Engineer: What is the target?

Analyst: A DUF1330 domain-containing protein from Cellvibrionaceae. Its site is a helical face with neighboring strands and loops, mixing charged and hydrophobic side chains.

Engineer: The target sequence is: MRSYIHVDVNIKDMERFKEYAARIPEIIEKHGGRYIVKGAEPKVIRSSDRIPQYVVVIEFPSVENADNFIKERESFGLTELFNQSTEGRILSVEGCI

The starting antibody Fv is: VH: EVKLEESGGGLVQPGGSMKLSCAASGFIFGLTYMDWVRQSPEKGLEWVAEIEDKSFNYAIHYAESVKGRFTVSRDDSKSSVYLQMNSLRAEDTGIYYCSGNVFLYWGQGTLVTVSA VL: QVVLTQSPGIMSASPGEKVTITCSASSSVKLMYWFQQKPGTSPKLWIYSVSKLASGVPARFRGSGSGTSYSLTISRMEAEDAATYYCQQLLSDSVTFGGGTKLEIK

In silico complex, binder last:
Amino acid sequence: MRSYIHVDVNIKDMERFKEYAARIPEIIEKHGGRYIVKGAEPKVIRSSDRIPQYVVVIEFPSVENADNFIKERESFGLTELFNQSTEGRILSVEGCI
Amino acid sequence: EVKLEESGGGLVQPGGSMKLSCAASGFIFGLTYMDWVRQSPEKGLEWVAEIEDKSFNYAIHYAESVKGRFTVSRDDSKSSVYLQMNSLRAEDTGIYYCSGNVFLYWGQGTLVTVSA
Amino acid sequence: QVVLTQSPGIMSASPGEKVTITCSASSSVKLMYWFQQKPGTSPKLWIYSVSKLASGVPARFRGSGSGTSYSLTISRMEAEDAATYYCQQLLSDSVTFGGGTKLEIK
Repeated sequence: MRSYIHVDVNIKDMERFKEYAARIPEIIEKHGGRYIVKGAEPKVIRSSDRIPQYVVVIEFPSVENADNFIKERESFGLTELFNQSTEGRILSVEGCI
Repeated sequence: EVKLEESGGGLVQPGGSMKLSCAASGFIFGLTYMDWVRQSPEKGLEWVAEIEDKSFNYAIHYAESVKGRFTVSRDDSKSSVYLQMNSLRAEDTGIYYCSGNVFLYWGQGTLVTVSA
Repeated sequence: QVVLTQSPGIMSASPGEKVTITCSASSSVKLMYWFQQKPGTSPKLWIYSVSKLASGVPARFRGSGSGTSYSLTISRMEAEDAATYYCQQLLSDSVTFGGGTKLEIK
């Protein structure tokens, strides 16, 4: 089963976010991931919660690949860059195909 | 393998114009912001211009020294970025590099010589 | 605009010596970048986000600093480390480089 990392954020520190965004693709690729949605401002159909500025979806070959990506992301201090630069969430979701 | 290849440099007289091109491959160009950086013996490395990707609405920024004279643009369908340089001055002489992804990727540069 | 001042402008080091190159900013910055450039080649990202080594950079390199004071350190100089090193900062609407430090091998 493929696995997906879903991110939705509002950016509050563009300098730190740009650094995060520049470094994360190498780690994504190392673990077999690829962006399938990146950055476009979402069209709101309905919301009962915060409306994010940006949505990212990263596809991985398996849950294990996604989990290993998360571990390496943390070990490079990229979690801190992301948390300092954004308001939002990261979700790990197993796919149905 | 990431590759950036600049072209279009050469000799030009003061007050003249020149257009530089940078062709990119080996990464998702449409998701990457791009910069132009120049280098001369007198000034070392000097940032010139930046154009952001679609997720940042293709925002453009220029160094003060080139504002009003230079125009950066990109064509995502050709994985290319361009620098139109007008009203060239002797101090614009240098090697012009195309750079991508927060200065991670660099081309080999193209020489621009502005001389009478 | 943030001005970056590198020191020294030129220095020499023998193999095995510790090398320290400094970069001083005219106002506080959050992140600092370092580039290595050898004659006839393009700059290479060497250290990013103050202290993170770019891919392929030897472990003998270290970046450190905060606020207005930053440094690049080589624990034991090797001949291949001879190059010019530039520091760089970027704000949301501007980018500046230091003047460079030419490091030579004795």

Numbering is sequential along each chain, with H: for heavy, L: for light and no prefix for the target. What are we judging by?

Analyst: All structures and outcomes here are predictions, with no experiment behind them. The starting design is our first reference.

Engineer: What about F to W at H:56, L to V at L:91 and S to D at L:92?

Analyst: Predicted binding is essentially unchanged, so the reference stays. H:W56 trades M14 for I11 while keeping F17 and Y54. L:V91 still only grazes E15, and L:D92 finds no lasting partner.

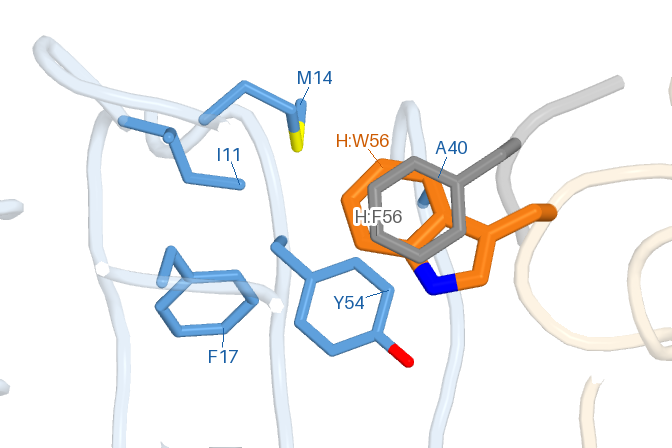
F to W at H:56 beside I11, M14, F17, A40 and Y54, with the old side chain gray, the new orange and the target blue. Here and below, any dashes link polar atoms that lie close in one sampled model; the description keeps to bonds found in a majority of the models.

Engineer: And T to V at H:32 with S to T at L:92?

Analyst: This mutant outperforms in silico and becomes the reference. L:S92 only brushed K18, whereas L:T92 rests against M14 and hydrogen-bonds to E15. Threonine's methyl and hydroxyl plausibly suit that mixed surface, though H:32, with no stable contact before or after, could contribute indirectly.

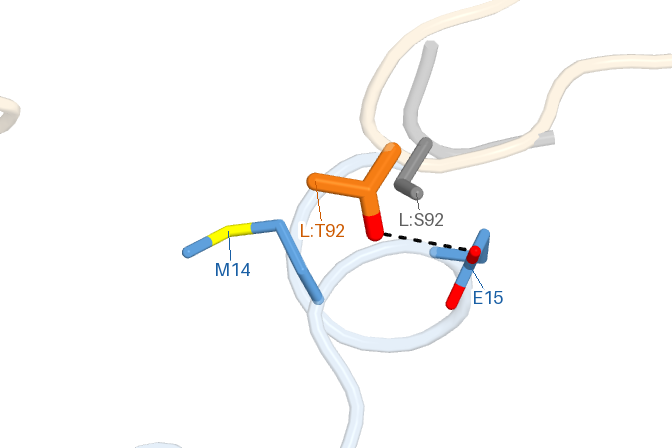
S to T at L:92, with M14 and E15.

Engineer: D to L at H:53 and Y to L at L:48?

Analyst: The mutant is far less likely to bind, by the model, and has no reliable placement. H:D53 lay near K38, and the framework residue L:Y48 lay against E19 and R23. Losing either the charge or the broad ring might be responsible.

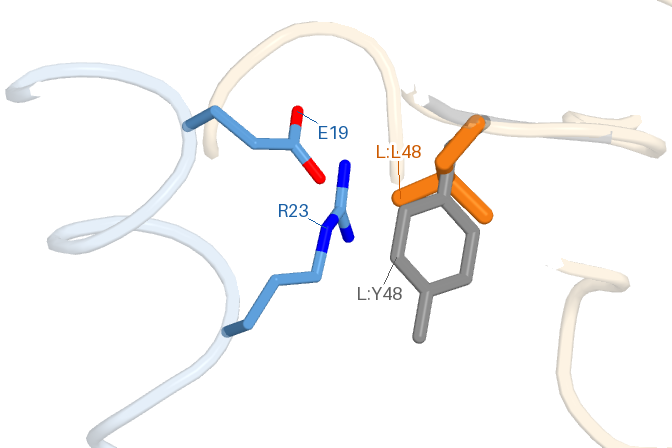
Y to L at L:48, overlaid on the reference pose, with E19 and R23.

Engineer: Suppose L:48 goes from Y to E, with E to Q at H:50.

Analyst: Predicted binding is sharply reduced, again without a trustworthy pose. Neutral glutamine cannot keep the salt bridge from H:E50 to K18, and glutamate at L:48 replaces the ring with a charge that could repel E19.

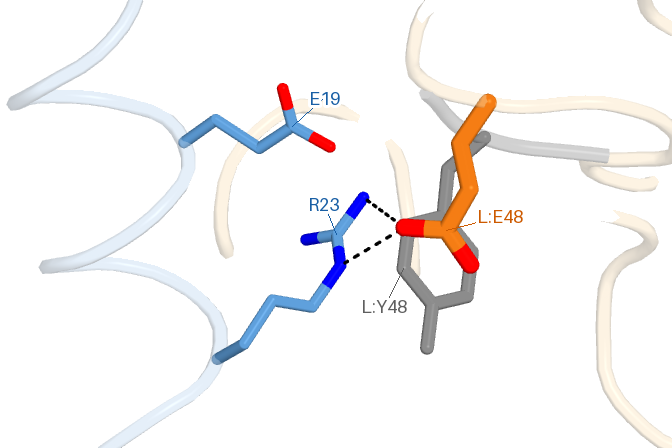
Y to E at L:48, with E19 and R23.

Engineer: E to L at H:52 and L to I at L:90?

Analyst: The pair is computed to be favorable and is carried forward. H:E52 bridged to K18 at the start but only skims it in the reference, so its charge may be dispensable. H:L52 lightly touches M14 and K18, L:I90 brushes E15 and K18, and L:T92 shifts its hydrogen bonding from E15 to K18. These faint contacts don't clearly explain the gain.

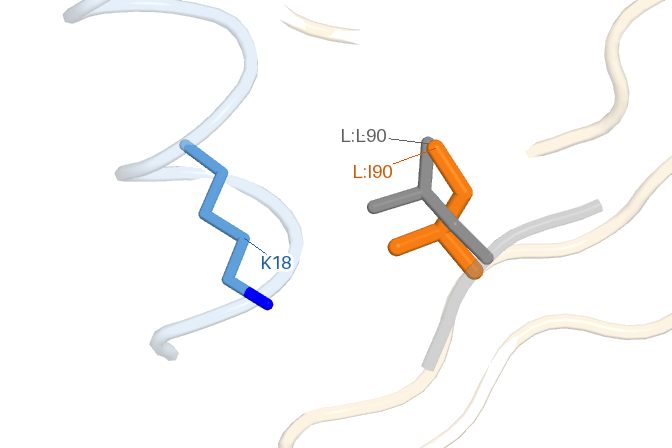
L to I at L:90, with K18.

Engineer: Within CDR-H2, what about D to T at H:53, S to R at H:55 and F to G at H:56?

Analyst: They are predicted to weaken binding greatly, leaving the pose uncertain. In the reference, H:D53 pairs with K38, H:S55 hydrogen-bonds to A40 and Y54, and H:F56 covers I11, M14, F17 and Y54. The replacements remove an acid, put a positive charge near K38 and strip away the ring, and any of these could hurt.

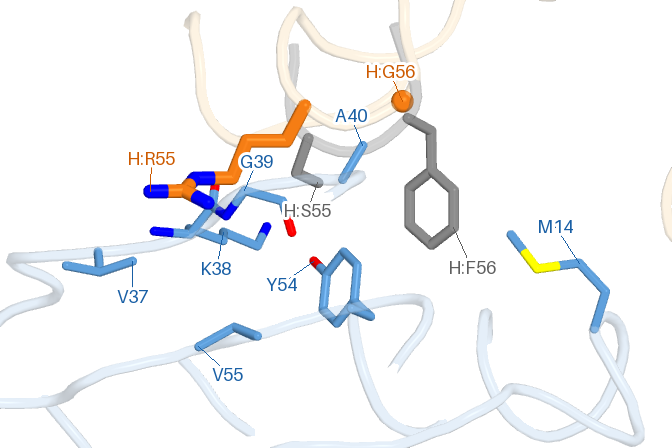
S to R at H:55 and F to G at H:56, overlaid on the reference pose, with M14, K38, A40 and Y54.

Engineer: N to R at H:57, L to E at H:104 and L to G at L:91?

Analyst: Predicted binding is improved, giving a new reference. H:N57 had no steady partner and H:L104 hardly reached R23; now H:R57 forms a salt bridge with E41, and H:E104 with R23. L:G91 barely meets E15, and L:T92 lets go of M14 and K18. The matched charges are a likely explanation, though neither is isolated.

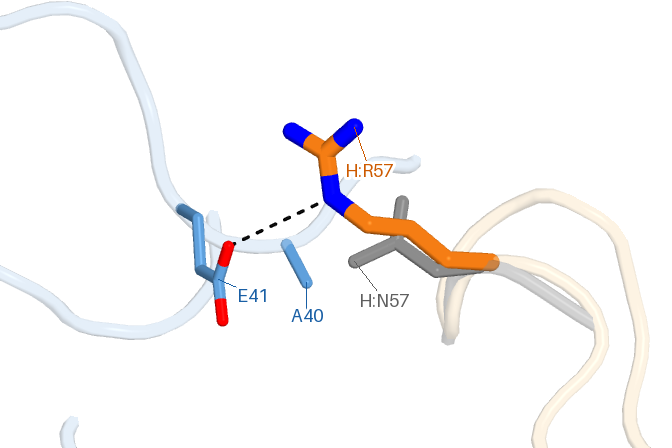
N to R at H:57, with A40 and E41.

Engineer: E to L at H:50 and K to F at L:30?

Analyst: This mutant underperforms badly in silico, with no dependable pose. H:E50 paired with K18, and L:K30 with D13 and E15. Hydrophobic side chains can supply none of those salt bridges.

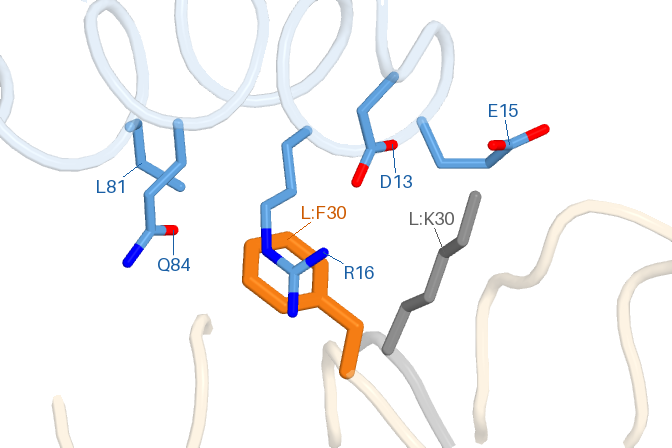
K to F at L:30, overlaid on the reference pose, with D13, E15 and R16.

Engineer: Y to F at H:33 and F to L at H:56?

Analyst: The mutant is more likely to bind, by the model, and takes over as reference. H:F33 keeps tyrosine's packing against K18 and A21, suggesting the hydroxyl is unnecessary. H:L56 holds M14 and Y54 but gives up I11 and F17. The contacts alone don't account for the improvement.

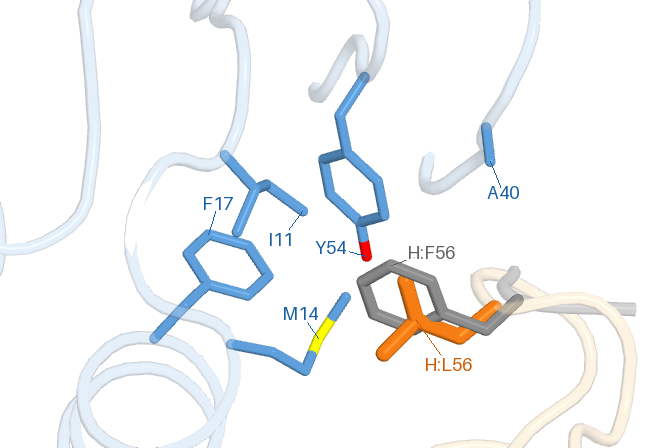
F to L at H:56, with I11, M14, F17, A40 and Y54.

Engineer: L to D at H:52 and N to E at H:101?

Analyst: Together they are computed to be strongly unfavorable, even though H:D52 turns packing on K18 into a salt bridge. H:E101 still touches A22 but loses asparagine's hydrogen bonds to A22 and R23. Glutamate's side chain cannot donate to a backbone carbonyl, which may matter here.

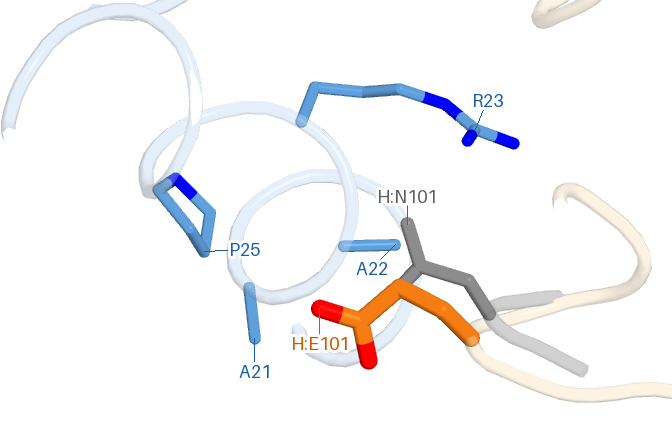
N to E at H:101, with A21, A22, R23 and P25.

Engineer: F to W at H:33 and S to D at L:49?

Analyst: Predicted binding is reduced. H:W33 keeps K18 but swaps A21 for F17. L:D49 loses serine's hydrogen bond to E19, and putting one acid beside another may add a penalty.

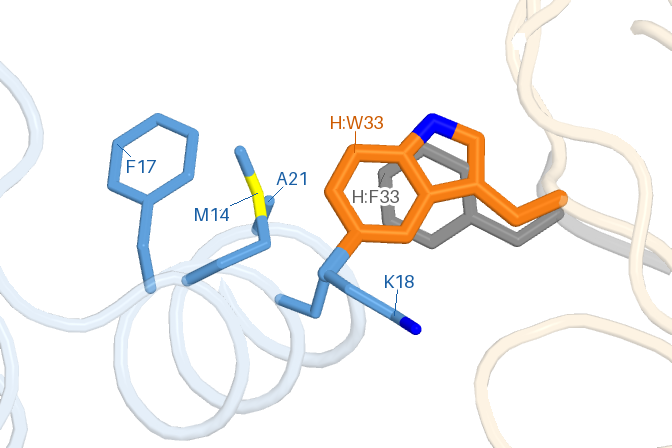
F to W at H:33, with M14, F17, K18 and A21.

Engineer: L to Y at H:56 and N to T at H:101?

Analyst: This mutant is much less likely to bind, by the model. H:Y56 trades M14 for I11 and F17, H:T101 loses the hydrogen bonds to A22 and R23, and H:S55 loses those to A40 and Y54. Other rings were tolerated at H:56, so I suspect H:101, without proof.

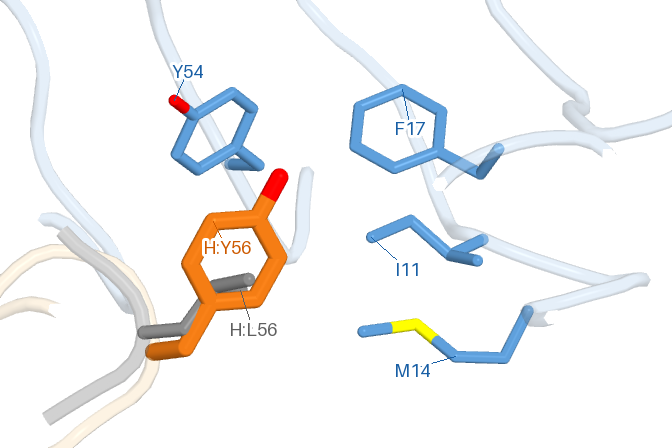
L to Y at H:56, with I11, M14, F17 and Y54.

Engineer: E to L at H:50, this time with T to Y at L:92?

Analyst: Predicted binding falls steeply. L:Y92 reaches M14 where threonine only grazed E15, but H:L50 cannot bridge to K18, and L:K30 loses its bridge to E15. Every mutant lacking H:E50 has fared poorly, which points to that charge, although it never changes alone.

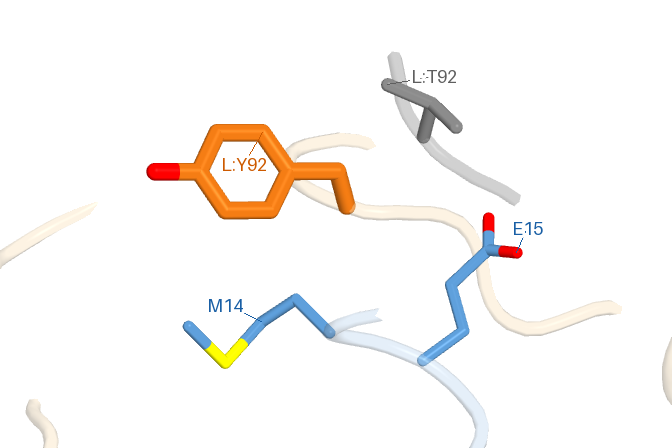
T to Y at L:92, with M14 and E15.

Engineer: F to W at H:33, E to T at H:104 and L to V at L:31?

Analyst: The combination is predicted to weaken binding severely. H:W33 adds M14 and F17 to its contacts, but H:L52 leaves K18 and H:L56 leaves M14, perhaps through crowding. H:T104 forfeits the R23 salt bridge, and L:31 slides from E15 to E19.

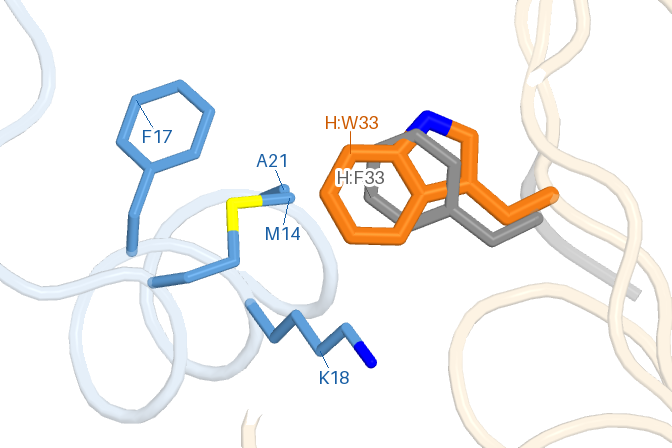
F to W at H:33, with M14, F17, K18 and A21.

Engineer: L to D at H:31 and I to L at L:90?

Analyst: Predicted binding is about the same, and the reference stands. H:D31 gives up packing on Y35 and a backbone hydrogen bond to K38, gaining no salt bridge. L:L90 loosens contact with E15. Both positions seem fairly tolerant.

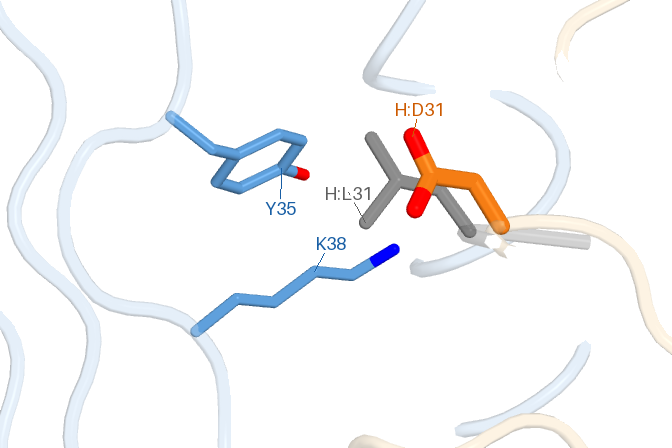
L to D at H:31, with Y35 and K38.

Engineer: S to E at H:55 and V to G at H:102?

Analyst: The mutant underperforms by a wide margin in silico. H:E55 gains a salt bridge with K38 but drops the hydrogen bonds to A40 and Y54. H:G102 lacks valine's packing on K18 and A22 and its backbone bond to R23. The added charge pair apparently cannot repay the lost fit.

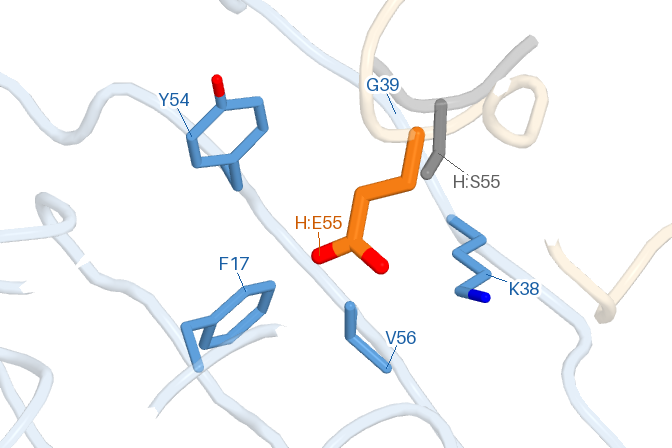
S to E at H:55, with F17, K38, G39, Y54 and V56.

Engineer: L to E at L:31, Y to K at L:48 and S to Y at L:49?

Analyst: These are computed to be highly unfavorable. L:31 trades E15 packing for a bridge to R16, and L:49 trades its E19 hydrogen bond for packing and a bond to R23. But L:K48 puts a positive charge where the ring met R23, and H:N101 and H:V102 lose their bonds to that arginine, possibly as a result.

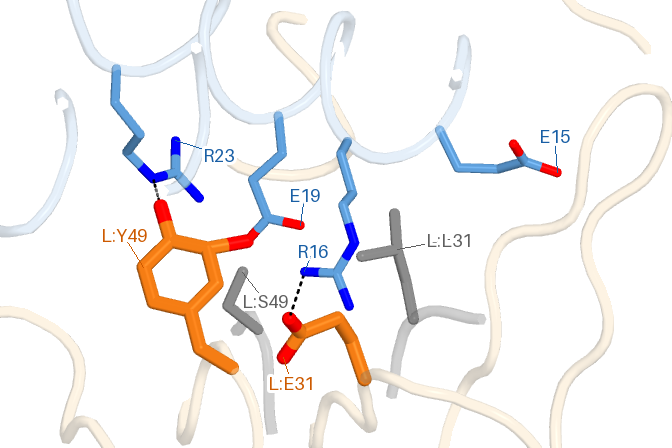
S to Y at L:49 and L to E at L:31, with E15, R16, E19 and R23.

Engineer: Which design comes out best?

Analyst: The one carrying H:V32, H:F33, H:L52, H:L56, H:R57, H:E104, L:I90, L:G91 and L:T92. It far outperforms the start in silico, with a confidently modelled interface.

Its sequence is: VH: EVKLEESGGGLVQPGGSMKLSCAASGFIFGLVFMDWVRQSPEKGLEWVAEILDKSLRYAIHYAESVKGRFTVSRDDSKSSVYLQMNSLRAEDTGIYYCSGNVFEYWGQGTLVTVSA VL: QVVLTQSPGIMSASPGEKVTITCSASSSVKLMYWFQQKPGTSPKLWIYSVSKLASGVPARFRGSGSGTSYSLTISRMEAEDAATYYCQQIGTDSVTFGGGTKLEIK

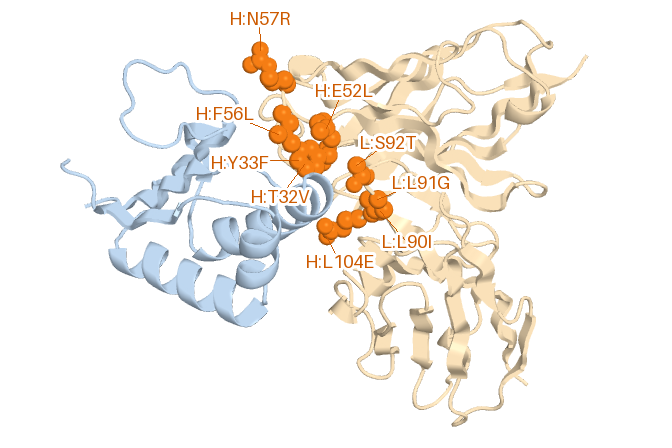
The final complex, with the target pale blue, the binder pale orange and side chains differing from the start as orange spheres.

Engineer: So what does this target want?

Analyst: The predictions favor complementary charges: H:E50 for K18, H:D53 for K38, H:E104 for R23, H:R57 for E41, and L:K30 for D13 and E15. They favor moderate hydrophobic bulk at H:F33, H:L52, H:L56 and H:V102, a tyrosine at L:48 against R23, and compact hydrogen bonders at H:S55, H:N101 and L:S49.

Replacements always came in groups, so each preference is an inference. The predictions argue against neutralizing H:50, enlarging H:33 to tryptophan, placing like charges beside E19 or R23, and sacrificing hydrogen bonds or packing for an extra salt bridge.